Swapping side chains on a minibinder for an HPt domain-containing protein

The target is an HPt domain-containing protein from Bacteroidota.

Target sequence: MGYRYLNADWVAMMSQDDRELLQDLYNLFSEQCGRLTEFLAQIPKTPPIDSQAANALADLLHKTRGSASSLGIQHIPDAMRALEAEVRSGAAWDSVVSTLHALHSQLNEALGEFRNYIEAQAGR

Starting binder: MTEEDLRHADLGERMRAFLLRHIEHSNVEQTEFFYDFLIELRKKLMSPKMFAIQSKELLAAVEEALVKVRARLAAEA

A model of the two together, with the target as the first chain:
């Protein structure tokens, strides 16, 4: 069973395949990802990004990276680290927004993988 | 105590075990990320209307994990 983002071996070792624990972890991750979704929903209404908005995005990327990394999600945390660095260095807004949309899509896929993992444990 | 209350208390202990295993199996960089995760988790657990039944046990587990993480990061500074 192959996942693009979820490290299933890590998750199995850390959670002991405890479905209720995994569901609680999923809910925490989903909530954090939802904050990114809310930020993206506001972008068309607040361009261009000023320094306060850039700092808020950088903090959001940092926290989401921590949550994803701590829950066994691969690749996306490295990309979030790179985007956070670009935001803090003042990268062009259109480049940042394009990358952010791609990462948001990848995060949603990772959430789906986590949910599918939990559902696979329900049969056991 | 209800069945729901017992399940929530038991889940708190299982979450504690998860947090401690994470510390045991993390390198320094992963521990730094885990510190940020624990701070956010503690903040959510201190909400008066969220996780009220299991919050004492889970909050204690998070505080224990924070002590260990801080000690490790200080030792490796």
């Amino acid at each position: 069973m192959g996942y693009r983002y979820l490290n299933a071996d890590w998750v199995a070792m850390m959670s002991q395949d405890d479905r209720e624990l995994l569901q609680d972890l999923y809910n925490l991750f989903s909530e954090q990802c939802g904050r990114l979704t809310e930020f993206l929903a506001q972008i068309p209404k607040t361009p261009p990004i000023d320094s306060q908005a850039a700092n808020a995005l950088a903090d959001l990327l940092h926290k989401t990276r921590g949550s994803a990394s701590s829950l066994g999600i691969q690749h996306i945390p490295d990309a979030m680290r790179a985007l956070e660095a670009e935001v803090r260095s003042g990268a062009a807004w259109d480049s940042v927004v394009s990358t952010l949309h791609a990462l948001h899509s990848q995060l949603n896929e990772a959430l789906g993988e986590f949910r599918n993992y939990i559902e696979a444990q329900a049969g056991r | 105590m209800t069945e729901e209350d017992l399940r929530h208390a038991d889940l708190g202990e299982r979450m504690r075990a998860f947090l401690l295993r994470h510390i045991e199996h993390s390198n320094v960089e992963q521990t730094e990320f885990f510190y940020d995760f624990l701070i956010e988790l503690r903040k959510k657990l201190m909400s008066p209307k969220m996780f009220a039944i299991q919050s004492k046990e889970l909050l204690a587990a998070v505080e224990e994990a924070l002590v260990k993480v801080r000690a490790r990061l200080a030792a490796e500074a």

All structures here are computed, and every verdict on binding is a prediction drawn from a modeled interface, not a measurement.

Q: In the first step, how does predicted affinity change with R7V+D36E?

A: It holds steady. In the binder's first helix, Val7 gives up the salt bridge Arg7 makes to target Glu20, and Leu11 loses touch with target Leu21. In the second helix, Glu36 hydrogen-bonds to and rests against target His62, just as Asp36 does. The lost contacts seem dispensable, and the starting design remains the baseline.

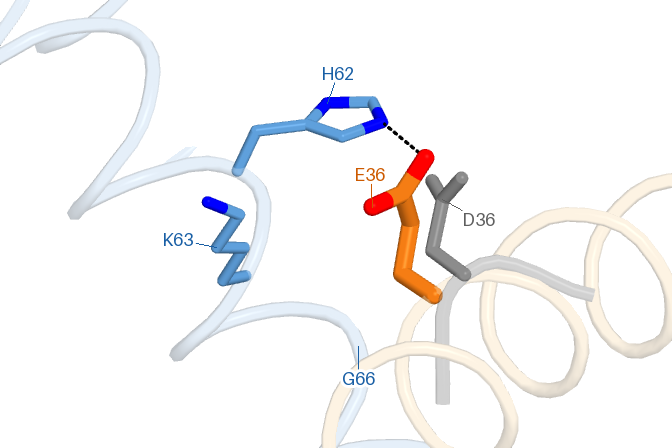
D36E beside target His62, Lys63 and Gly66, with the old side chain in gray, the new one in orange and target residues in blue. Here and below, any dashes link polar atoms that lie close in one sampled model; the text goes by what most predictions agree on, which may be fewer bonds.

Q: Does F33D make a better or a worse binder in the model?

A: A better one. Phe33, in the binder's second helix, lies against target Arg65, Gly66 and Ser69. Asp33 forms a salt bridge with Arg65 and a hydrogen bond to Ser69. This polar, positively charged patch probably suits a carboxylate more than an aromatic ring. F33D enters the baseline.

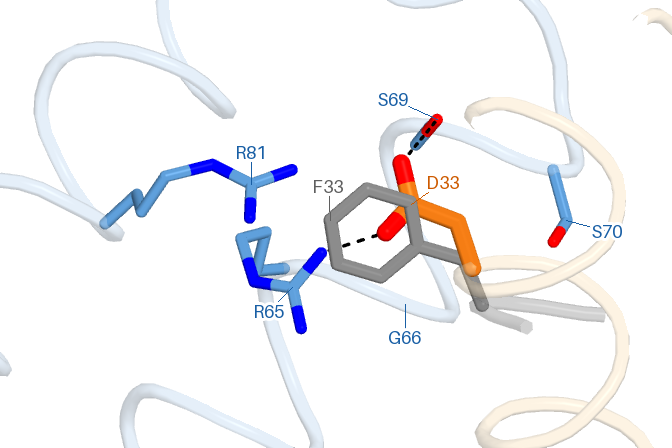
F33D with target Arg65, Gly66, Ser69, Ser70 and Arg81.

Q: How does M15F+F18E+R21K+E40K alter the predicted interaction?

A: It weakens, and the binder docks differently. Binder residues 15 and 18 leave target Leu21 and Leu25: Phe15 now meets Trp10 and Met14, and Glu18 meets Trp10. Lys21 loses the hold Arg21 has on target Met14 and Gln16. Lys40 trades a salt bridge with target Lys63 for one with Glu31, but sits near the like charge of Arg35. No single swap can be blamed, and none is kept.

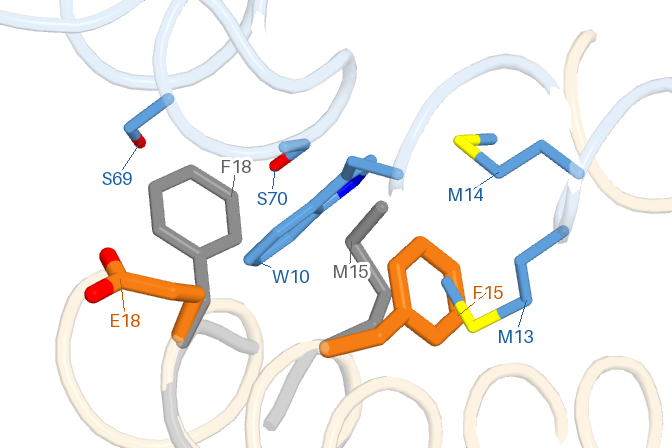
M15F+F18E with target Trp10, Met13, Met14, Ser69 and Ser70, the old binder laid onto the new pose.

Q: Judge L11I: does predicted binding drop?

A: No, it stays level. Leu11, in the binder's first helix, touches target Glu20 and Leu21, whereas Ile11 reaches only Glu20. Binder Met15 also slips off target Leu25. Close packing here appears to matter little, and the baseline stands.

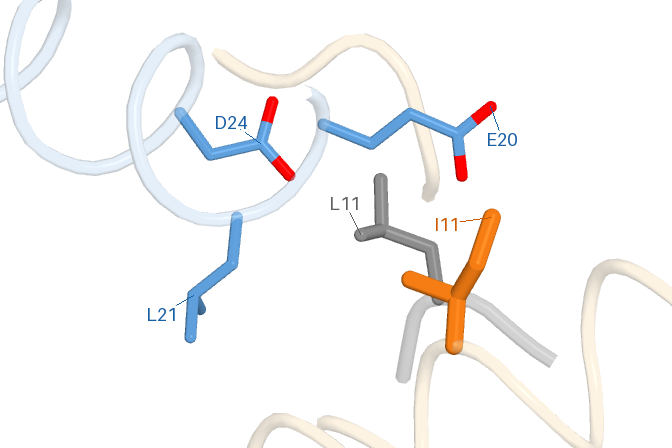
L11I near target Glu20, Leu21 and Asp24.

Q: What does H25W do to predicted affinity?

A: It lowers it. His25, late in the binder's first helix, sits against target Met13 and Met14, and so does Trp25. Methionines often accommodate aromatic rings, and the unchanged partners do not explain the loss, though the larger ring may fit less comfortably. His25 stays.

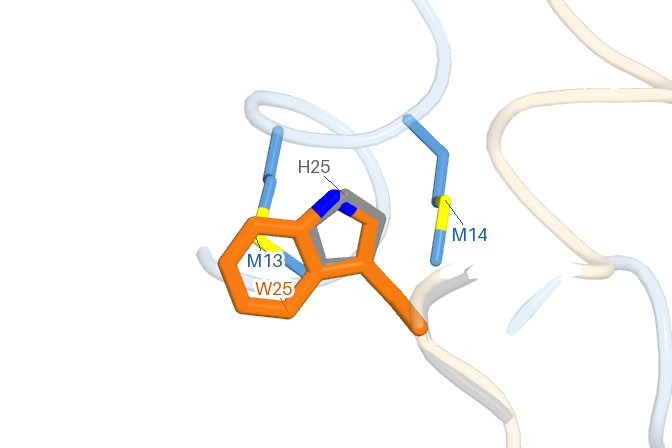
H25W against target Met13 and Met14.

Q: For modeled binding, is F18A+S26A an upgrade or a downgrade?

A: An upgrade. Binder Phe18 covers target Met14, Leu21 and Leu25, while Ala18 keeps only Met14. In the binder's loop, Ser26 has no lasting contact and Ala26 grazes target Trp10. Binder Arg21 picks up target Met13, although binder Met15 loses Leu25 and His25 loses Met14.

Less bulk might let the helix settle more favorably, but the contacts offer no clear reason, and neither swap is tested alone. Both join the baseline.

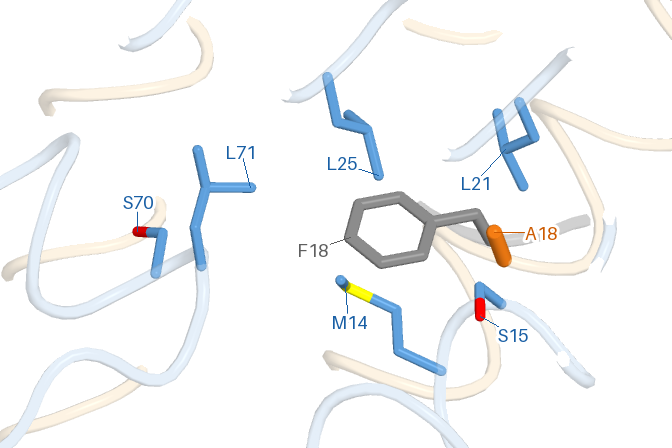
F18A with target Met14, Ser15, Leu21, Leu25, Ser70 and Leu71.

Q: What change in predicted affinity comes from D36E alone?

A: Essentially none. Binder Glu36 still leans on target His62, this time without the hydrogen bond Asp36 makes. As in the first step, either acid serves, which suggests that this bond contributes little. The baseline keeps Asp36.

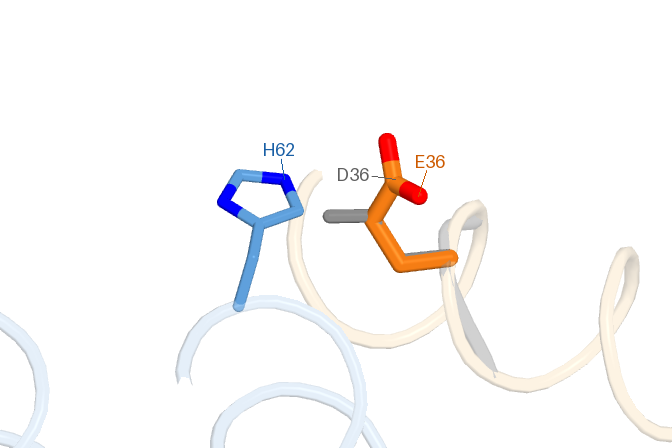
D36E next to target His62.

Q: Is the Q30P variant predicted to be a better or a worse binder?

A: A much worse one, with a different pose. Gln30, early in the binder's second helix, only brushes target Trp10, and Pro30 has no steady partner. Proline lacks both the side-chain amide and the backbone NH, and may distort the helix. The position seems to matter more than its light contact implies. Gln30 stays.

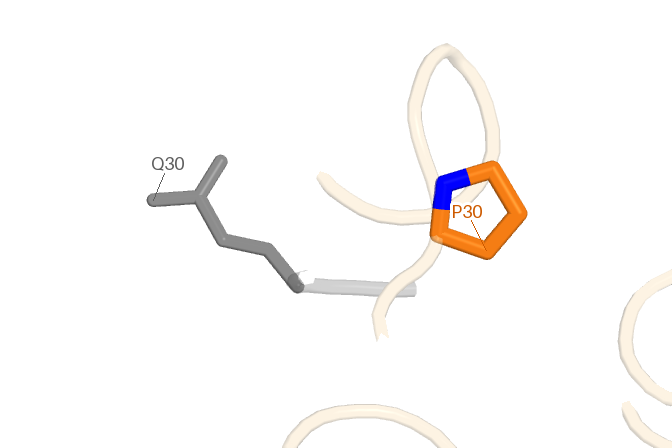
Q30P, with the old binder laid onto the new pose and no target residue close enough to draw.

Q: How does F34L+F37H affect the modeled interaction?

A: It is diminished, and the binder shifts to another pose. In the baseline's second helix, Phe34 just reaches target Ser70, and Phe37 lies against Ser67 and Ser70. In the variant, Leu34 meets target Met13, and His37 hydrogen-bonds to target Asn7. The phenyl rings plausibly help seat this helix, though their roles cannot be separated here. Both phenylalanines remain.

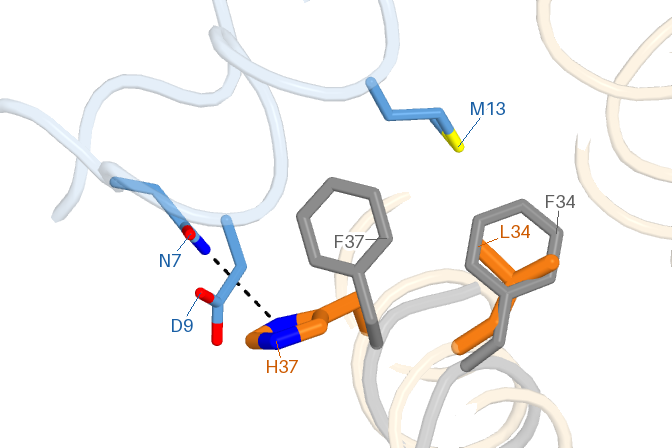
F34L+F37H with target Asn7, Asp9 and Met13, the old binder laid onto the new pose.

Q: With G12A, does predicted binding fall?

A: No, it climbs. Neither Gly12 nor Ala12 has a steady contact with the target, but nearby binder Met15 regains its packing against target Leu25. Alanine favors a helix much more than glycine does, so a firmer first helix is a likely explanation. G12A is carried forward.

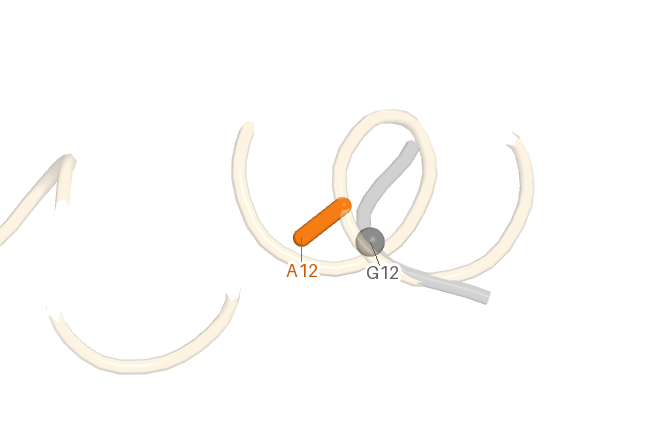
G12A, with no target residue near enough to show.

Q: What does K43E+M46F do to expected affinity?

A: It leaves it about the same. Glu43 removes the positive charge that binder Lys43 holds near target Lys63, but finds no partner itself. Loop position 46 stays clear of the target as either Met or Phe. Binder Asp33 gains a salt bridge to target Arg81, and binder Met50 reaches target Leu28, yet these bring no evident benefit. The baseline is unchanged.

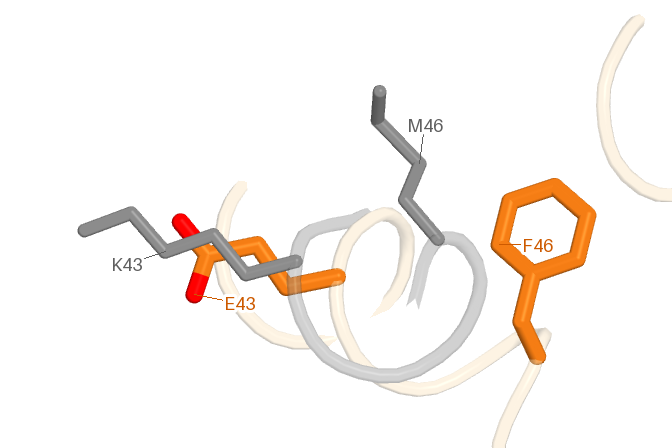
K43E+M46F, with no target residue within drawing range.

Q: In the predictions, is Q30E an upgrade or a downgrade?

A: A large downgrade. The model can no longer place the binder with confidence, so there are no new contacts to read. Glutamate is nearly the shape of binder Gln30, which skims target Trp10, but it is charged and cannot donate a hydrogen bond. Like proline, it may fail to supply something the neutral amide provides. The swap is dropped.

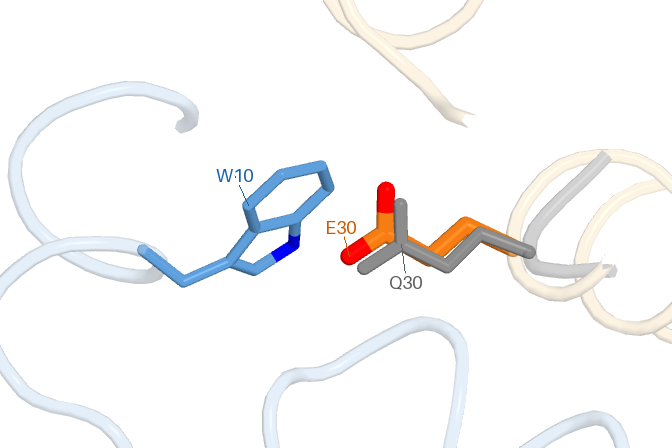
Q30E near target Trp10, the variant laid onto the earlier design's pose.

Q: Which way does predicted affinity move with Q30E+L59R?

A: It falls steeply, again without a reliable pose. Leu59, in the binder's third helix, has no steady target contact in the baseline. Replacing Gln30 beside target Trp10 with glutamate already has this effect alone, so all we learn about Arg59 is that it offers no rescue. Neither swap is kept.

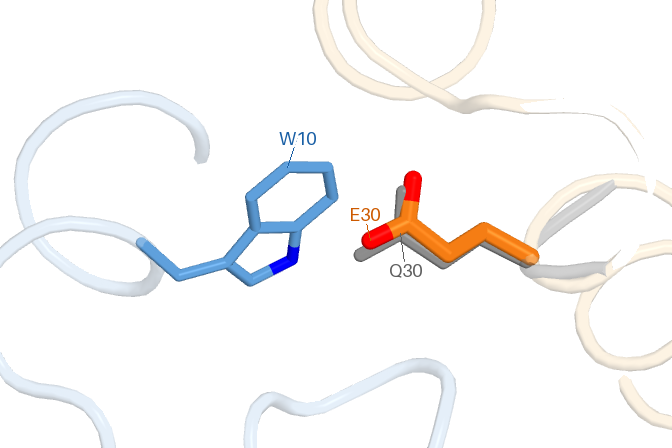
Q30E from this pair of swaps, beside target Trp10, with the variant laid onto the earlier design's pose.

Q: Does L6R+L19F+E24K+A52E give a better or a worse binder, as computed?

A: A better one. Binder positions 6, 19 and 24 lie in the first helix and 52 in the third, and none holds a contact with the target before or after. The interface does not explain the gain. Changes in the binder's own packing or surface charge could be responsible, but no swap can be singled out. All four pass into the baseline.

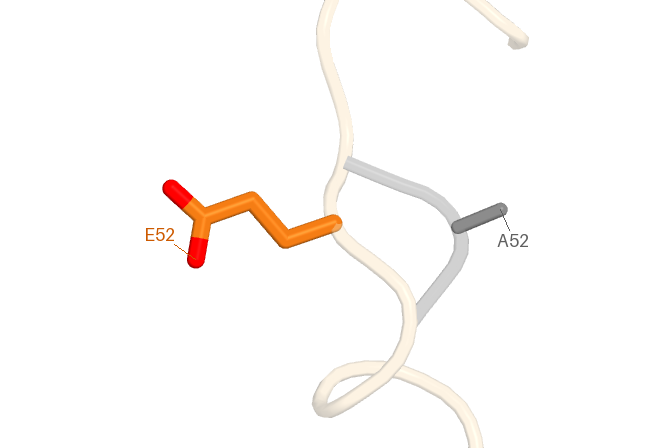
A52E, with no target residue close enough to appear.

Q: What happens to the predicted interaction with A9E+D33G?

A: It weakens. Binder position 9 is away from the target as either Ala or Glu. Gly33 keeps the backbone hydrogen bond to target Ser70, but loses the salt bridge to Arg65 and the hydrogen bond and packing that Asp33 has with Ser69. Glycine may also loosen the helix. This fits the earlier gain from F33D, although A9E could contribute. The baseline stands.

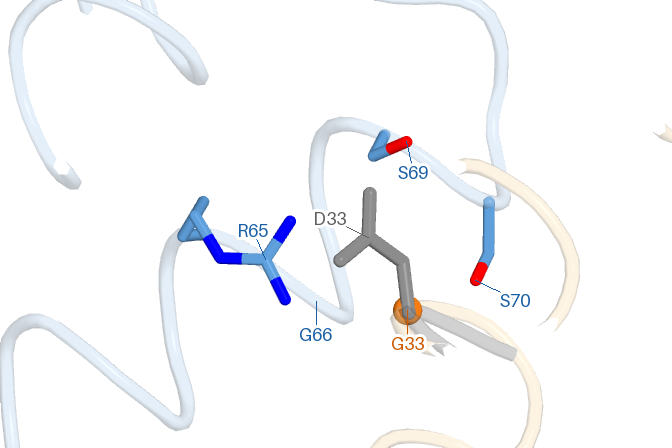
D33G with target Arg65, Gly66, Ser69 and Ser70.

Q: Judge E40L+K43Y: is binding predicted to drop?

A: No, it holds steady. Binder Glu40 forms a salt bridge with target Lys63, whereas Leu40 simply packs against Gln32 and Lys63. Tyr43 removes the binder's like charge near Lys63 and makes no steady contact. New packing and reduced repulsion may offset the lost bridge, or the bridge may be worth little. Neither swap is adopted.

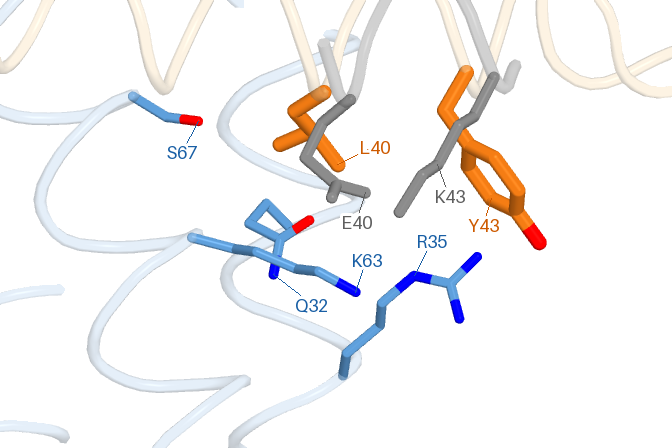
E40L+K43Y with target Gln32, Arg35, Lys63 and Ser67.

Q: What does R14E+Q30N do to affinity in the model?

A: It lowers it sharply, leaving no trustworthy pose. In the baseline, binder Arg14 forms salt bridges with target Asp18 and Glu20, which would be expected to repel a glutamate. Asn30 keeps the amide of binder Gln30 but has a shorter reach near target Trp10. Either swap could do the damage, and both are discarded.

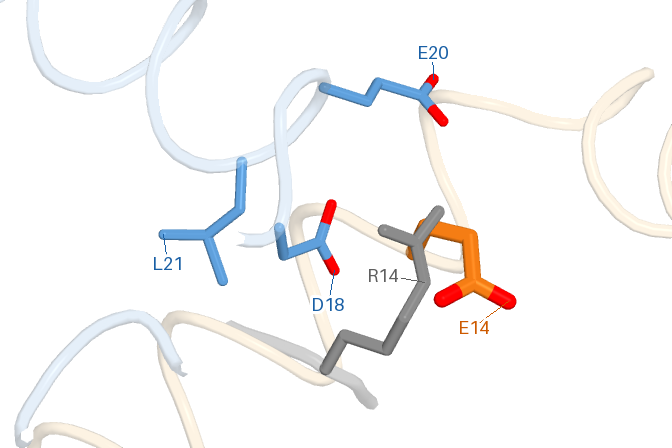
R14E with target Asp18, Glu20 and Leu21, the variant laid onto the earlier design's pose.

Q: For predicted binding, is E57K+V62L an upgrade or a downgrade?

A: An upgrade. Both positions sit in the binder's third helix, and neither engages the target in its old or new form. Elsewhere, binder His22 gains packing with target Met14, Ala26 with Trp10, and Asp33 with Gly66. Meanwhile binder Arg7 and Leu11 let go of target Glu20, and Arg14 stops packing against Asp18. The swaps may act indirectly, by adjusting how the binder's helices sit. The pair joins the baseline.

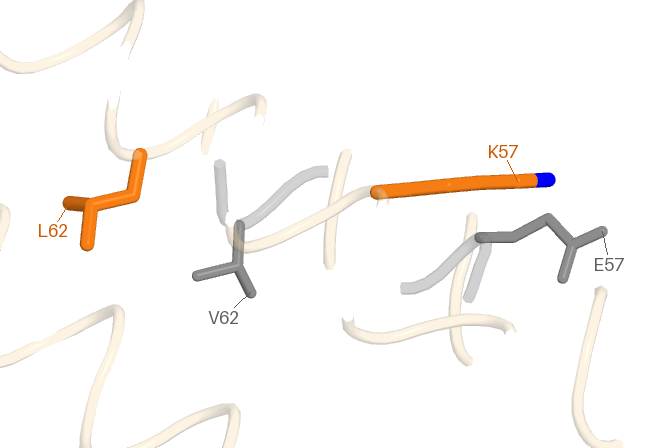
E57K+V62L, with the old binder laid onto the new pose and no target residue close enough to draw.

Q: How does predicted affinity respond to R21A?

A: It stays about level. Binder Arg21 hydrogen-bonds to the backbone of target Met13 and Met14 and rests against Met14 and Gln16. Ala21 loses those bonds but still touches Met13 and Gln16, while binder Phe34 gains contact with target Met14. The arginine's bonds appear replaceable, perhaps by this packing. The baseline keeps Arg21.

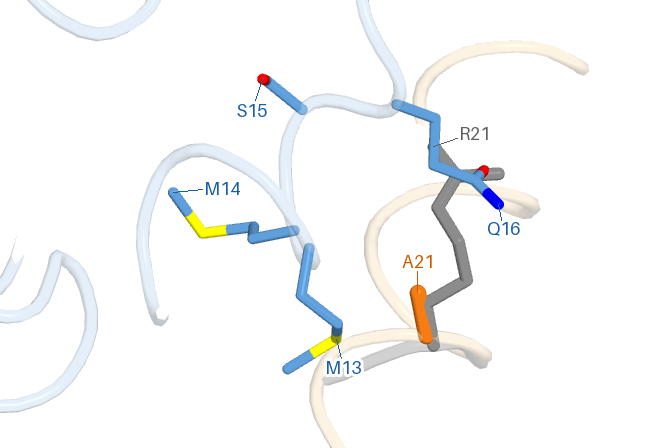
R21A with target Met13, Met14, Ser15 and Gln16.

The best design overall is therefore the baseline reached with E57K+V62L, which also carries F33D, F18A+S26A, G12A and L6R+L19F+E24K+A52E. It is predicted to bind far better than the starting design, and its modeled interface is confident.

Final binder: MTEEDRRHADLAERMRAAFLRHIKHANVEQTEDFYDFLIELRKKLMSPKMFEIQSKKLLAALEEALVKVRARLAAEA

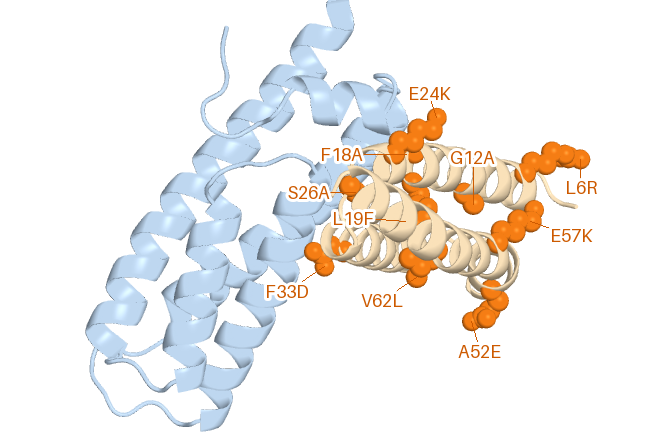
The final complex, with the target in pale blue, the binder in pale orange and side chains that differ from the start as orange spheres.

What does this target want from a binder? The predictions favor acidic side chains facing its Arg65 and Arg81. Binder Asp33 is the best-supported choice, pairing with Arg65, while Glu29 bridges to both arginines. They also favor glutamine at binder position 30, which in the final model packs against target Trp10 and hydrogen-bonds to Ser69. Around it, binder His22, His25 and a small Ala26 also meet Trp10, with the histidines reaching Met14 and Met13 respectively.

Further along the second helix, the predictions favor keeping hydrophobic side chains. Binder Phe34 rests on target Ser70, Phe37 sits among Leu25, Leu28, Phe29, Gln32, Ser67 and Leu71, and Leu41 covers Leu28. Complementary charges flank this core: binder Arg14 with target Asp18 and Glu20, Glu40 with Arg35 and Lys63, and Lys44 with Glu31. Binder positions 7, 11, 21, 36, 40 and 43 tolerate at least some change, and positions off the interface can help, as Ala12 does.

The predictions argue against proline or glutamate at binder position 30 and tryptophan at 25. With less certainty, because these swaps come with others, they also disfavor shortening Gln30, stripping the side chain from Asp33, replacing Phe34 and Phe37, and reversing the charge at 14 or 40.